# Tuning a minibinder against a Priestia maturase-domain protein

The target is a group II intron maturase-specific domain-containing protein from Priestia.

Target sequence: MIKPSKDSIKKAKGKIKDTFAVMRGRPIKEIIRVLNPIIRGYGQYWKHVVSKKTFGYMDNYVFLKIRKHLRQLHPKKSWKWIRERYFKKPHHGGNDRWVLTCPLTLTNIQLLKMSWIKIERHVMVAYKNSPDDPSLKEYWERRDRKVFNSENTLDRMKLARKQGYRCTLCKHTLQNGEKVTVRNLEVATGKAAKLVHVPCIK

Starting minibinder: DDDDFNEEYDDELEEALEDALDRIYDAFKREGLLDDFERFRDYAFRNDGFDDVMLQFARALKSGSAKDIFERLLAQ

The two are predicted to dock like this:
Amino acid sequence: MIKPSKDSIKKAKGKIKDTFAVMRGRPIKEIIRVLNPIIRGYGQYWKHVVSKKTFGYMDNYVFLKIRKHLRQLHPKKSWKWIRERYFKKPHHGGNDRWVLTCPLTLTNIQLLKMSWIKIERHVMVAYKNSPDDPSLKEYWERRDRKVFNSENTLDRMKLARKQGYRCTLCKHTLQNGEKVTVRNLEVATGKAAKLVHVPCIK
Amino acid sequence: DDDDFNEEYDDELEEALEDALDRIYDAFKREGLLDDFERFRDYAFRNDGFDDVMLQFARALKSGSAKDIFERLLAQ
Repeated sequence: MIKPSKDSIKKAKGKIKDTFAVMRGRPIKEIIRVLNPIIRGYGQYWKHVVSKKTFGYMDNYVFLKIRKHLRQLHPKKSWKWIRERYFKKPHHGGNDRWVLTCPLTLTNIQLLKMSWIKIERHVMVAYKNSPDDPSLKEYWERRDRKVFNSENTLDRMKLARKQGYRCTLCKHTLQNGEKVTVRNLEVATGKAAKLVHVPCIK
Repeated sequence: DDDDFNEEYDDELEEALEDALDRIYDAFKREGLLDDFERFRDYAFRNDGFDDVMLQFARALKSGSAKDIFERLLAQ
């Protein structure tokens, strides 16, 4: 159990391949919900093996399957269009830039990357319980607050405090990993500078 | 014509891309440059010609190192 066997990797790839075959044509939300438990299960099985390169390899294999699935859903759309619609930064604030994300604003769940299990053991303990787990709400809020503070100026931080760290347009937290910007918005006392999520501007 | 998508073509392309990924990964690994493989993956992801980048890189590996091929790509 020091390293994943070749048979174990082959079984995992086969499970992923079969899942995409069964789910051909299904929306990305359904793919993410089915794949996350599979990825988490294999990652937990392998977490005791020193092989982050195996996790990276598996993430690339999953990506090729996702690419085929999305091209089959959108056969006349360019890769640029697909990339911009379906891939976002991670909600938990890591360094990855290309995380498969449901494009619906209210249901923007993300696909787990297997490589996150090893590097983010503290996050994976929290991630095992899902970002929606209320028992880990303070942990996720602390992580998101730290990322927000590193990406924004002191003046923007003052605005965020005045807004209770909520986007004026969608009312959800500003500290969710999305880019923020300042907009002058009409409020009860006239126009005021407010922080909003960039995707919420429309 | 183009609206009648050929599933056989997609399957052949997928197999070629999987083979290309395996060959590219193995080449960077043999050269001790897996950090550069991650940079290549990011480059290919951003390229609108993702399929061509992958397939041409894998083809070029028959006569060159992954390091040299990637350096030439970045110089473009």

Every structure and outcome here is computed, not measured in an experiment.

## Round 1

Does changing the binder's Glu14 to Gln and Asn47 to Ser enhance binding?

Prediction: Yes, greatly. Gln14 gives up salt bridges to target Lys65 and Lys68 but hydrogen-bonds to Arg71 and the Leu64 backbone. In the binder's loop, Ser47 makes a backbone hydrogen bond with target Arg83, which Asn47 only grazed. Either substitution could be responsible, and both enter the running best.

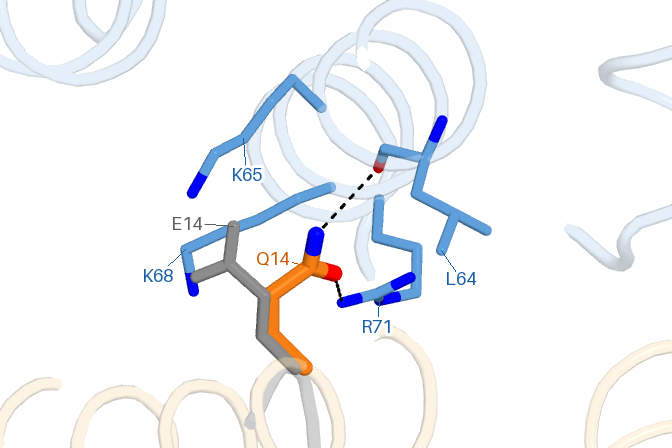
Glu14 to Gln near Leu64, Lys65, Lys68 and Arg71, with the old side chain gray, the new orange and target residues blue. Only one of the repeated predictions is pictured each time, with dashes for its possible hydrogen bonds; the text goes by what most predictions agree on, which may be fewer bonds.

## Round 2

Does the variant with Glu7 to Asp and Tyr25 to Val show enhanced affinity over the running best?

Prediction: No, sharply diminished. Both first-helix positions keep their target partners, Arg24 and Tyr57 respectively, but bonds to target Lys68, Arg71 and Arg83 disappear elsewhere. Shorter side chains may hold on only at the expense of the wider fit.

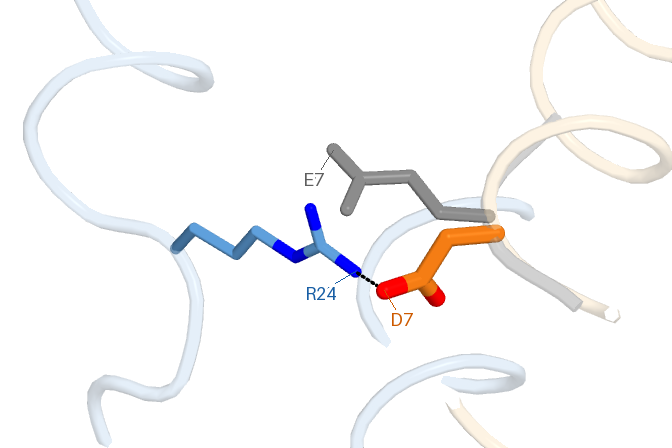
Glu7 to Asp beside target Arg24.

## Round 3

Do Asp42 to Glu and Arg46 to Glu make this binder stickier?

Prediction: No, about equally sticky. Both second-helix glutamates pair with target Arg83, and position 46 no longer puts positive charge beside target Arg97. But the binder shifts and loses first-helix contacts, perhaps cancelling the gains. Neither substitution is kept.

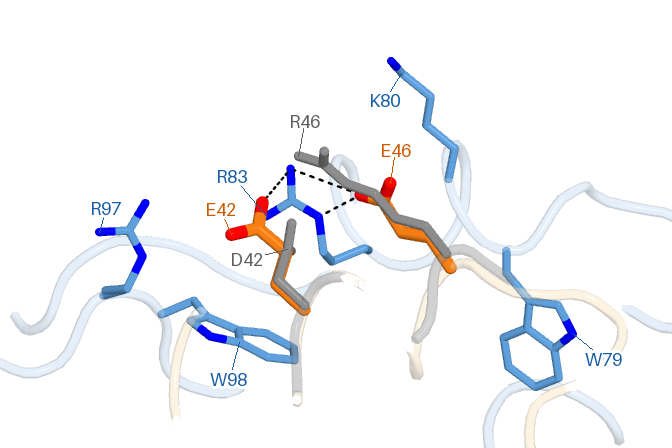
Asp42 to Glu and Arg46 to Glu near target Arg83 and Arg97, with the old binder overlaid on the new pose.

## Round 4

Do Glu18 to Gln and Arg46 to Tyr enhance binding?

Prediction: No, they greatly reduce it. Gln18 trades a salt bridge with target Lys65 for contacts with Tyr57 and Tyr61, while Tyr46 rests against target Trp79, Lys80 and Arg83. The binder shifts and its Asp10 and Asp11 lose salt bridges, possibly outweighing the new contacts.

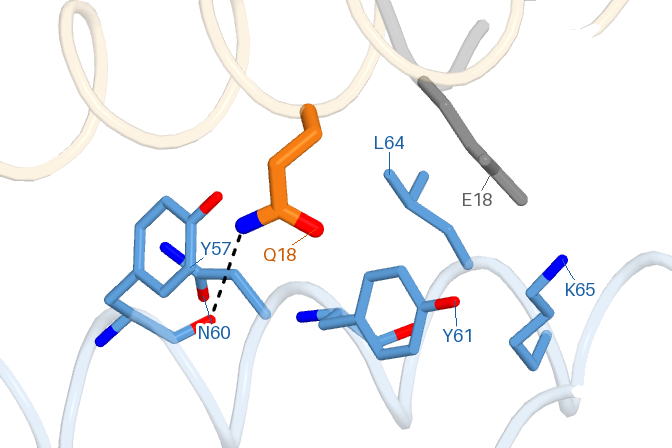
Glu18 to Gln near target Tyr57, Tyr61 and Lys65.

## Round 5

Does the Phe45 to Pro variant show enhanced affinity over the running best?

Prediction: No, greatly diminished. In the second helix, Phe45 nestles against target Phe63, Trp79, Arg83, Phe87 and Trp98. Proline keeps the backbone hydrogen bonds but packs against only Phe63 and Trp98. First-helix contacts also go, suggesting that this version of the binder accommodates the smaller ring poorly.

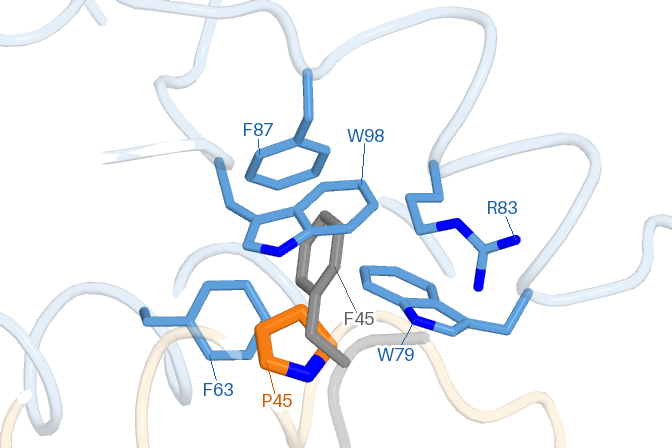
Phe45 to Pro among target Phe63, Trp79, Phe87 and Trp98.

## Round 6

Do Asp10 to Glu and Ser47 to Asn make the binder stickier?

Prediction: No, far less sticky. In the first helix, Glu10 swaps target Lys68 for Arg67 while keeping Arg71. Asn47 loses the backbone hydrogen bond with target Arg83, hinting that serine suits this loop better, though neither substitution is tested alone.

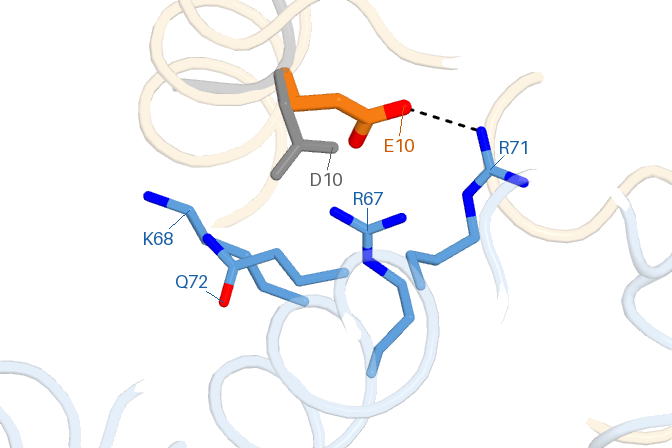
Asp10 to Glu near target Arg67, Lys68 and Arg71.

## Round 7

Does Phe50 to Ile enhance binding?

Prediction: No, it reduces binding. From the third helix, Phe50 spans target Phe63, Leu64, Arg67 and Trp79. Isoleucine misses Leu64, although binder Met54 picks it up. A broad aromatic ring probably fills this patch better than a branched side chain.

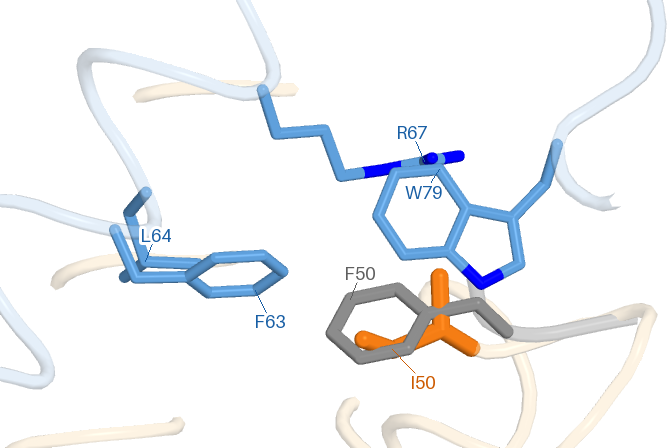
Phe50 to Ile against target Phe63, Leu64, Arg67 and Trp79.

## Round 8

Do Gln14 to Tyr and Asp42 to Met raise affinity above the running best?

Prediction: No, it falls steeply. Tyr14 lies against target Arg67 and Lys68 without glutamine's hydrogen bonds. Met42 forfeits the salt bridge to target Arg97 and only brushes Trp98. Both remove polar links, a plausible cost on this basic surface.

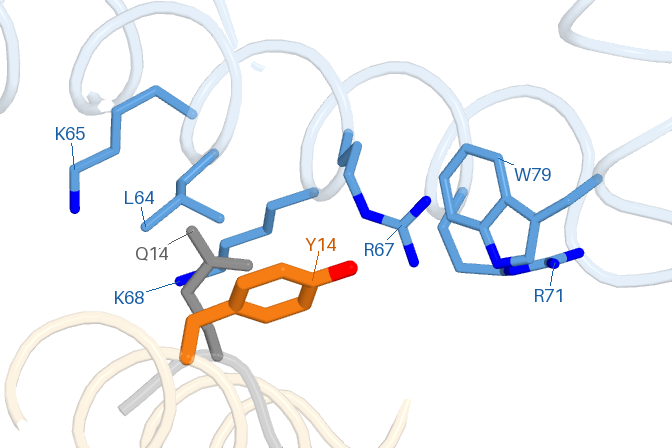
Gln14 to Tyr near target Leu64, Arg67, Lys68 and Arg71.

## Round 9

Do Arg41 to Met and Arg46 to Lys make the binder stickier?

Prediction: Yes, stickier. In the second helix, Met41 loses a hydrogen bond to target Asn60 but stays against it, and removes a positive charge near target Lys113. Lys46 keeps the backbone bond with target Arg83 and adds contact with Trp98. Less repulsion and better packing may both help, and the pair joins the running best.

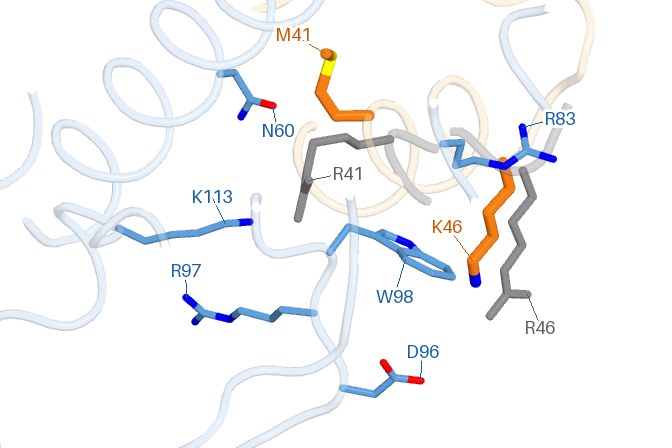
Arg41 to Met and Arg46 to Lys near target Asn60, Arg83, Trp98 and Lys113.

## Round 10

Do Asp10 to Glu and Glu12 to Ile enhance binding?

Prediction: No, binding is essentially unaltered. Glu10 keeps its salt bridge to target Arg71 and adds Arg67, with no evident benefit. Binder position 12 makes no lasting target contact either way. The running best stands.

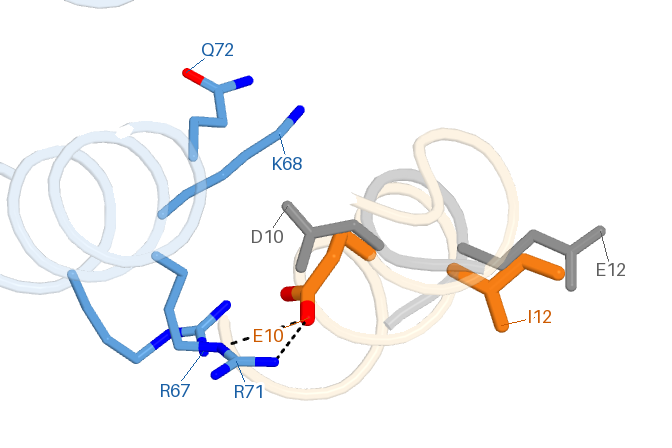
Asp10 to Glu and Glu12 to Ile, shown with target Arg67 and Arg71.

## Round 11

Does the variant with Phe50 to Val and Asp51 to Tyr show enhanced affinity?

Prediction: No, greatly diminished. Val50 loses target Phe63 and Leu64, while Tyr51 abandons the salt bridge to target Arg67 and meets Asn60. The binder sits differently, perhaps because its third helix has lost both hydrophobic and charged anchors.

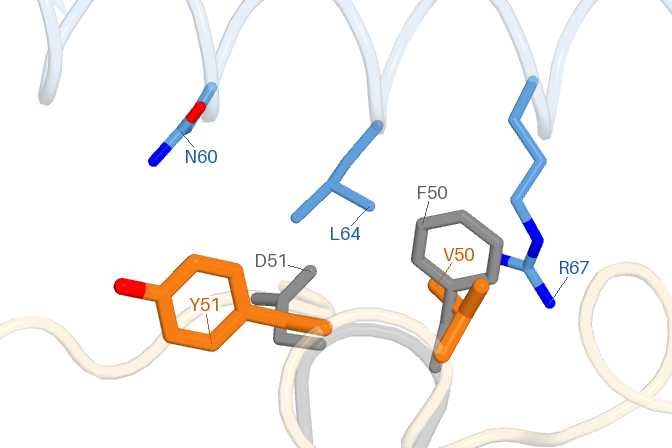
Phe50 to Val and Asp51 to Tyr near target Asn60, Leu64 and Arg67, with the old binder overlaid on the new pose.

## Round 12

Does Phe45 to Pro make the current running best stickier?

Prediction: Yes, stickier. Proline again covers less than phenylalanine, but now stays packed against target Trp79 as well as Phe63 and Trp98. Binder Asp42 also gains bonds to target Arg97 and Trp98. Only Met41 and Lys46 distinguish this variant from round 5, so proline's value appears to depend on those neighbors. Pro45 is carried forward.

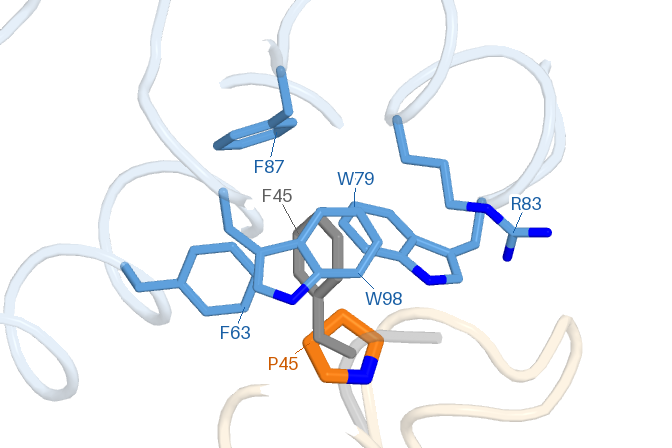
Phe45 to Pro beside target Phe63, Trp79, Arg83 and Trp98.

## Round 13

Do Asp22 to Gln and Leu34 to Glu enhance binding?

Prediction: No, they reduce it. Gln22, in the first helix, still hydrogen-bonds to target Tyr57, and Glu34, in the second, still leans on target Lys53. These local contacts don't explain the drop, though binder Asp10, Pro45 and Ser47 lose interactions elsewhere.

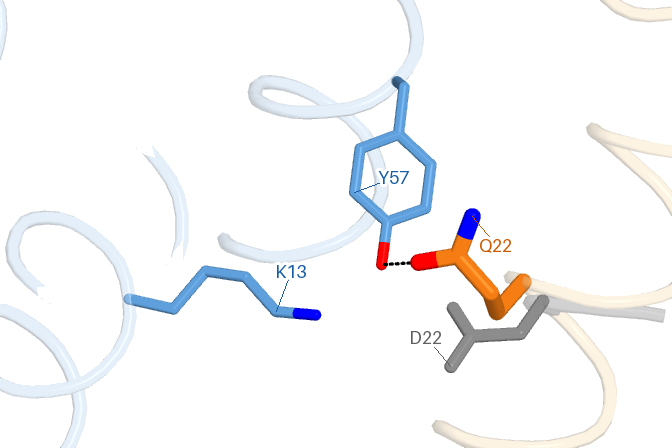
Asp22 to Gln near target Lys13 and Tyr57.

## Round 14

Do Phe37 to Glu and Asp48 to Trp raise affinity above the running best?

Prediction: No, it falls sharply. Beforehand, second-helix Phe37 only skims the target, while loop residue Asp48 touches target Lys80 and pairs with Arg83. Tryptophan cannot form that salt bridge, but the variant cannot be placed reliably, so any explanation is tentative.

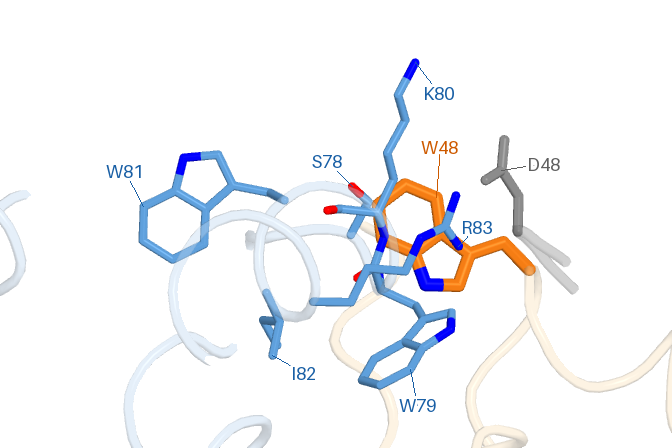
Asp48 to Trp near target Lys80 and Arg83, with the variant overlaid on the earlier pose.

## Round 15

Do Asp10 to Glu and Pro45 to Phe make the binder stickier?

Prediction: No, less sticky. Glu10 exchanges target Lys68 for Arg67. Phe45 regains packing with target Arg83 and Phe87, but binder Asp42 and Lys46 lose their hold on target Trp98. Round 12 suggests that removing proline could account for the decline.

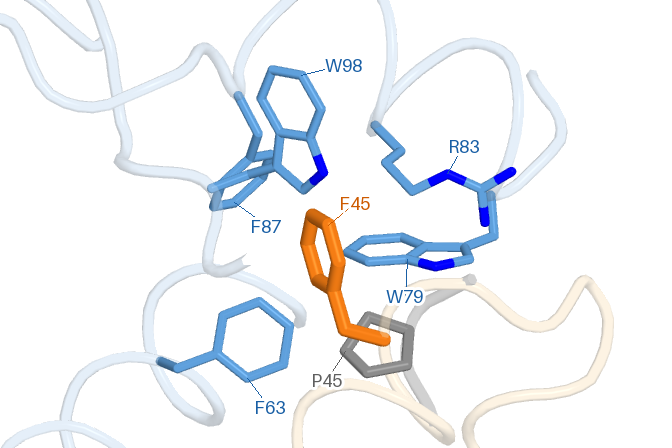
Pro45 to Phe among target Arg83, Phe87 and Trp98.

## Round 16

Do Phe5 to Tyr and Asp35 to Gln enhance binding?

Prediction: No, it stays about the same. In the binder's opening loop, either ring rests on target Gln72 and Pro75. Second-helix Asp35 hardly reaches target Lys53, so Gln35 probably has little to lose. Neither substitution is kept.

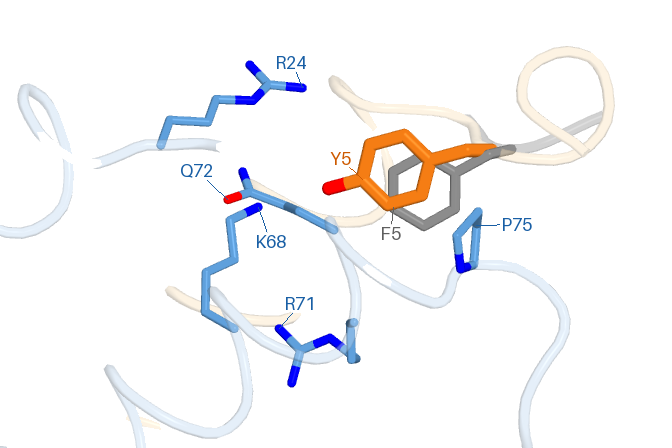
Phe5 to Tyr beside target Gln72 and Pro75.

## What this target wants

The best design comes from round 12 and carries Glu14 to Gln, Arg41 to Met, Phe45 to Pro, Arg46 to Lys and Asn47 to Ser. It is predicted to bind far better than the start, with a confidently modelled interface.

Final sequence: DDDDFNEEYDDELQEALEDALDRIYDAFKREGLLDDFERFMDYAPKSDGFDDVMLQFARALKSGSAKDIFERLLAQ

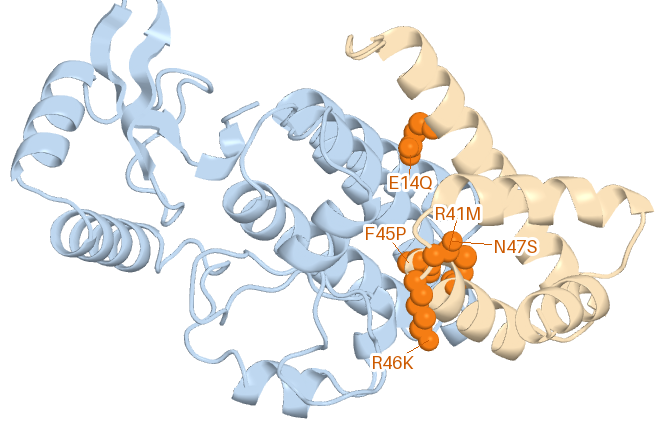
The final complex, with the target pale blue, the binder pale orange and substituted side chains as orange spheres.

The predictions favor a binder that meets this basic target with acidic side chains, at positions 7, 10, 11, 18, 42, 48 and 51, around a hydrophobic center. There, binder Leu21 and Tyr25 cover target Tyr57, while Phe50 and Pro45 share the patch around target Phe63 and Trp79. Position 50 does best with its aromatic ring, and proline at 45 wins only alongside Met41 and Lys46.

The predictions also favor hydrogen bonding from binder Gln14 and Ser47, and uncharged Met41 together with Lys46, though each pair shares its credit. They argue against shrinking Phe50 and, less certainly because those substitutions came with others, against shortening Glu7 and Tyr25 or removing the acids at 18, 42, 48 and 51. New salt bridges bring no predicted gain when they come at the cost of existing ones.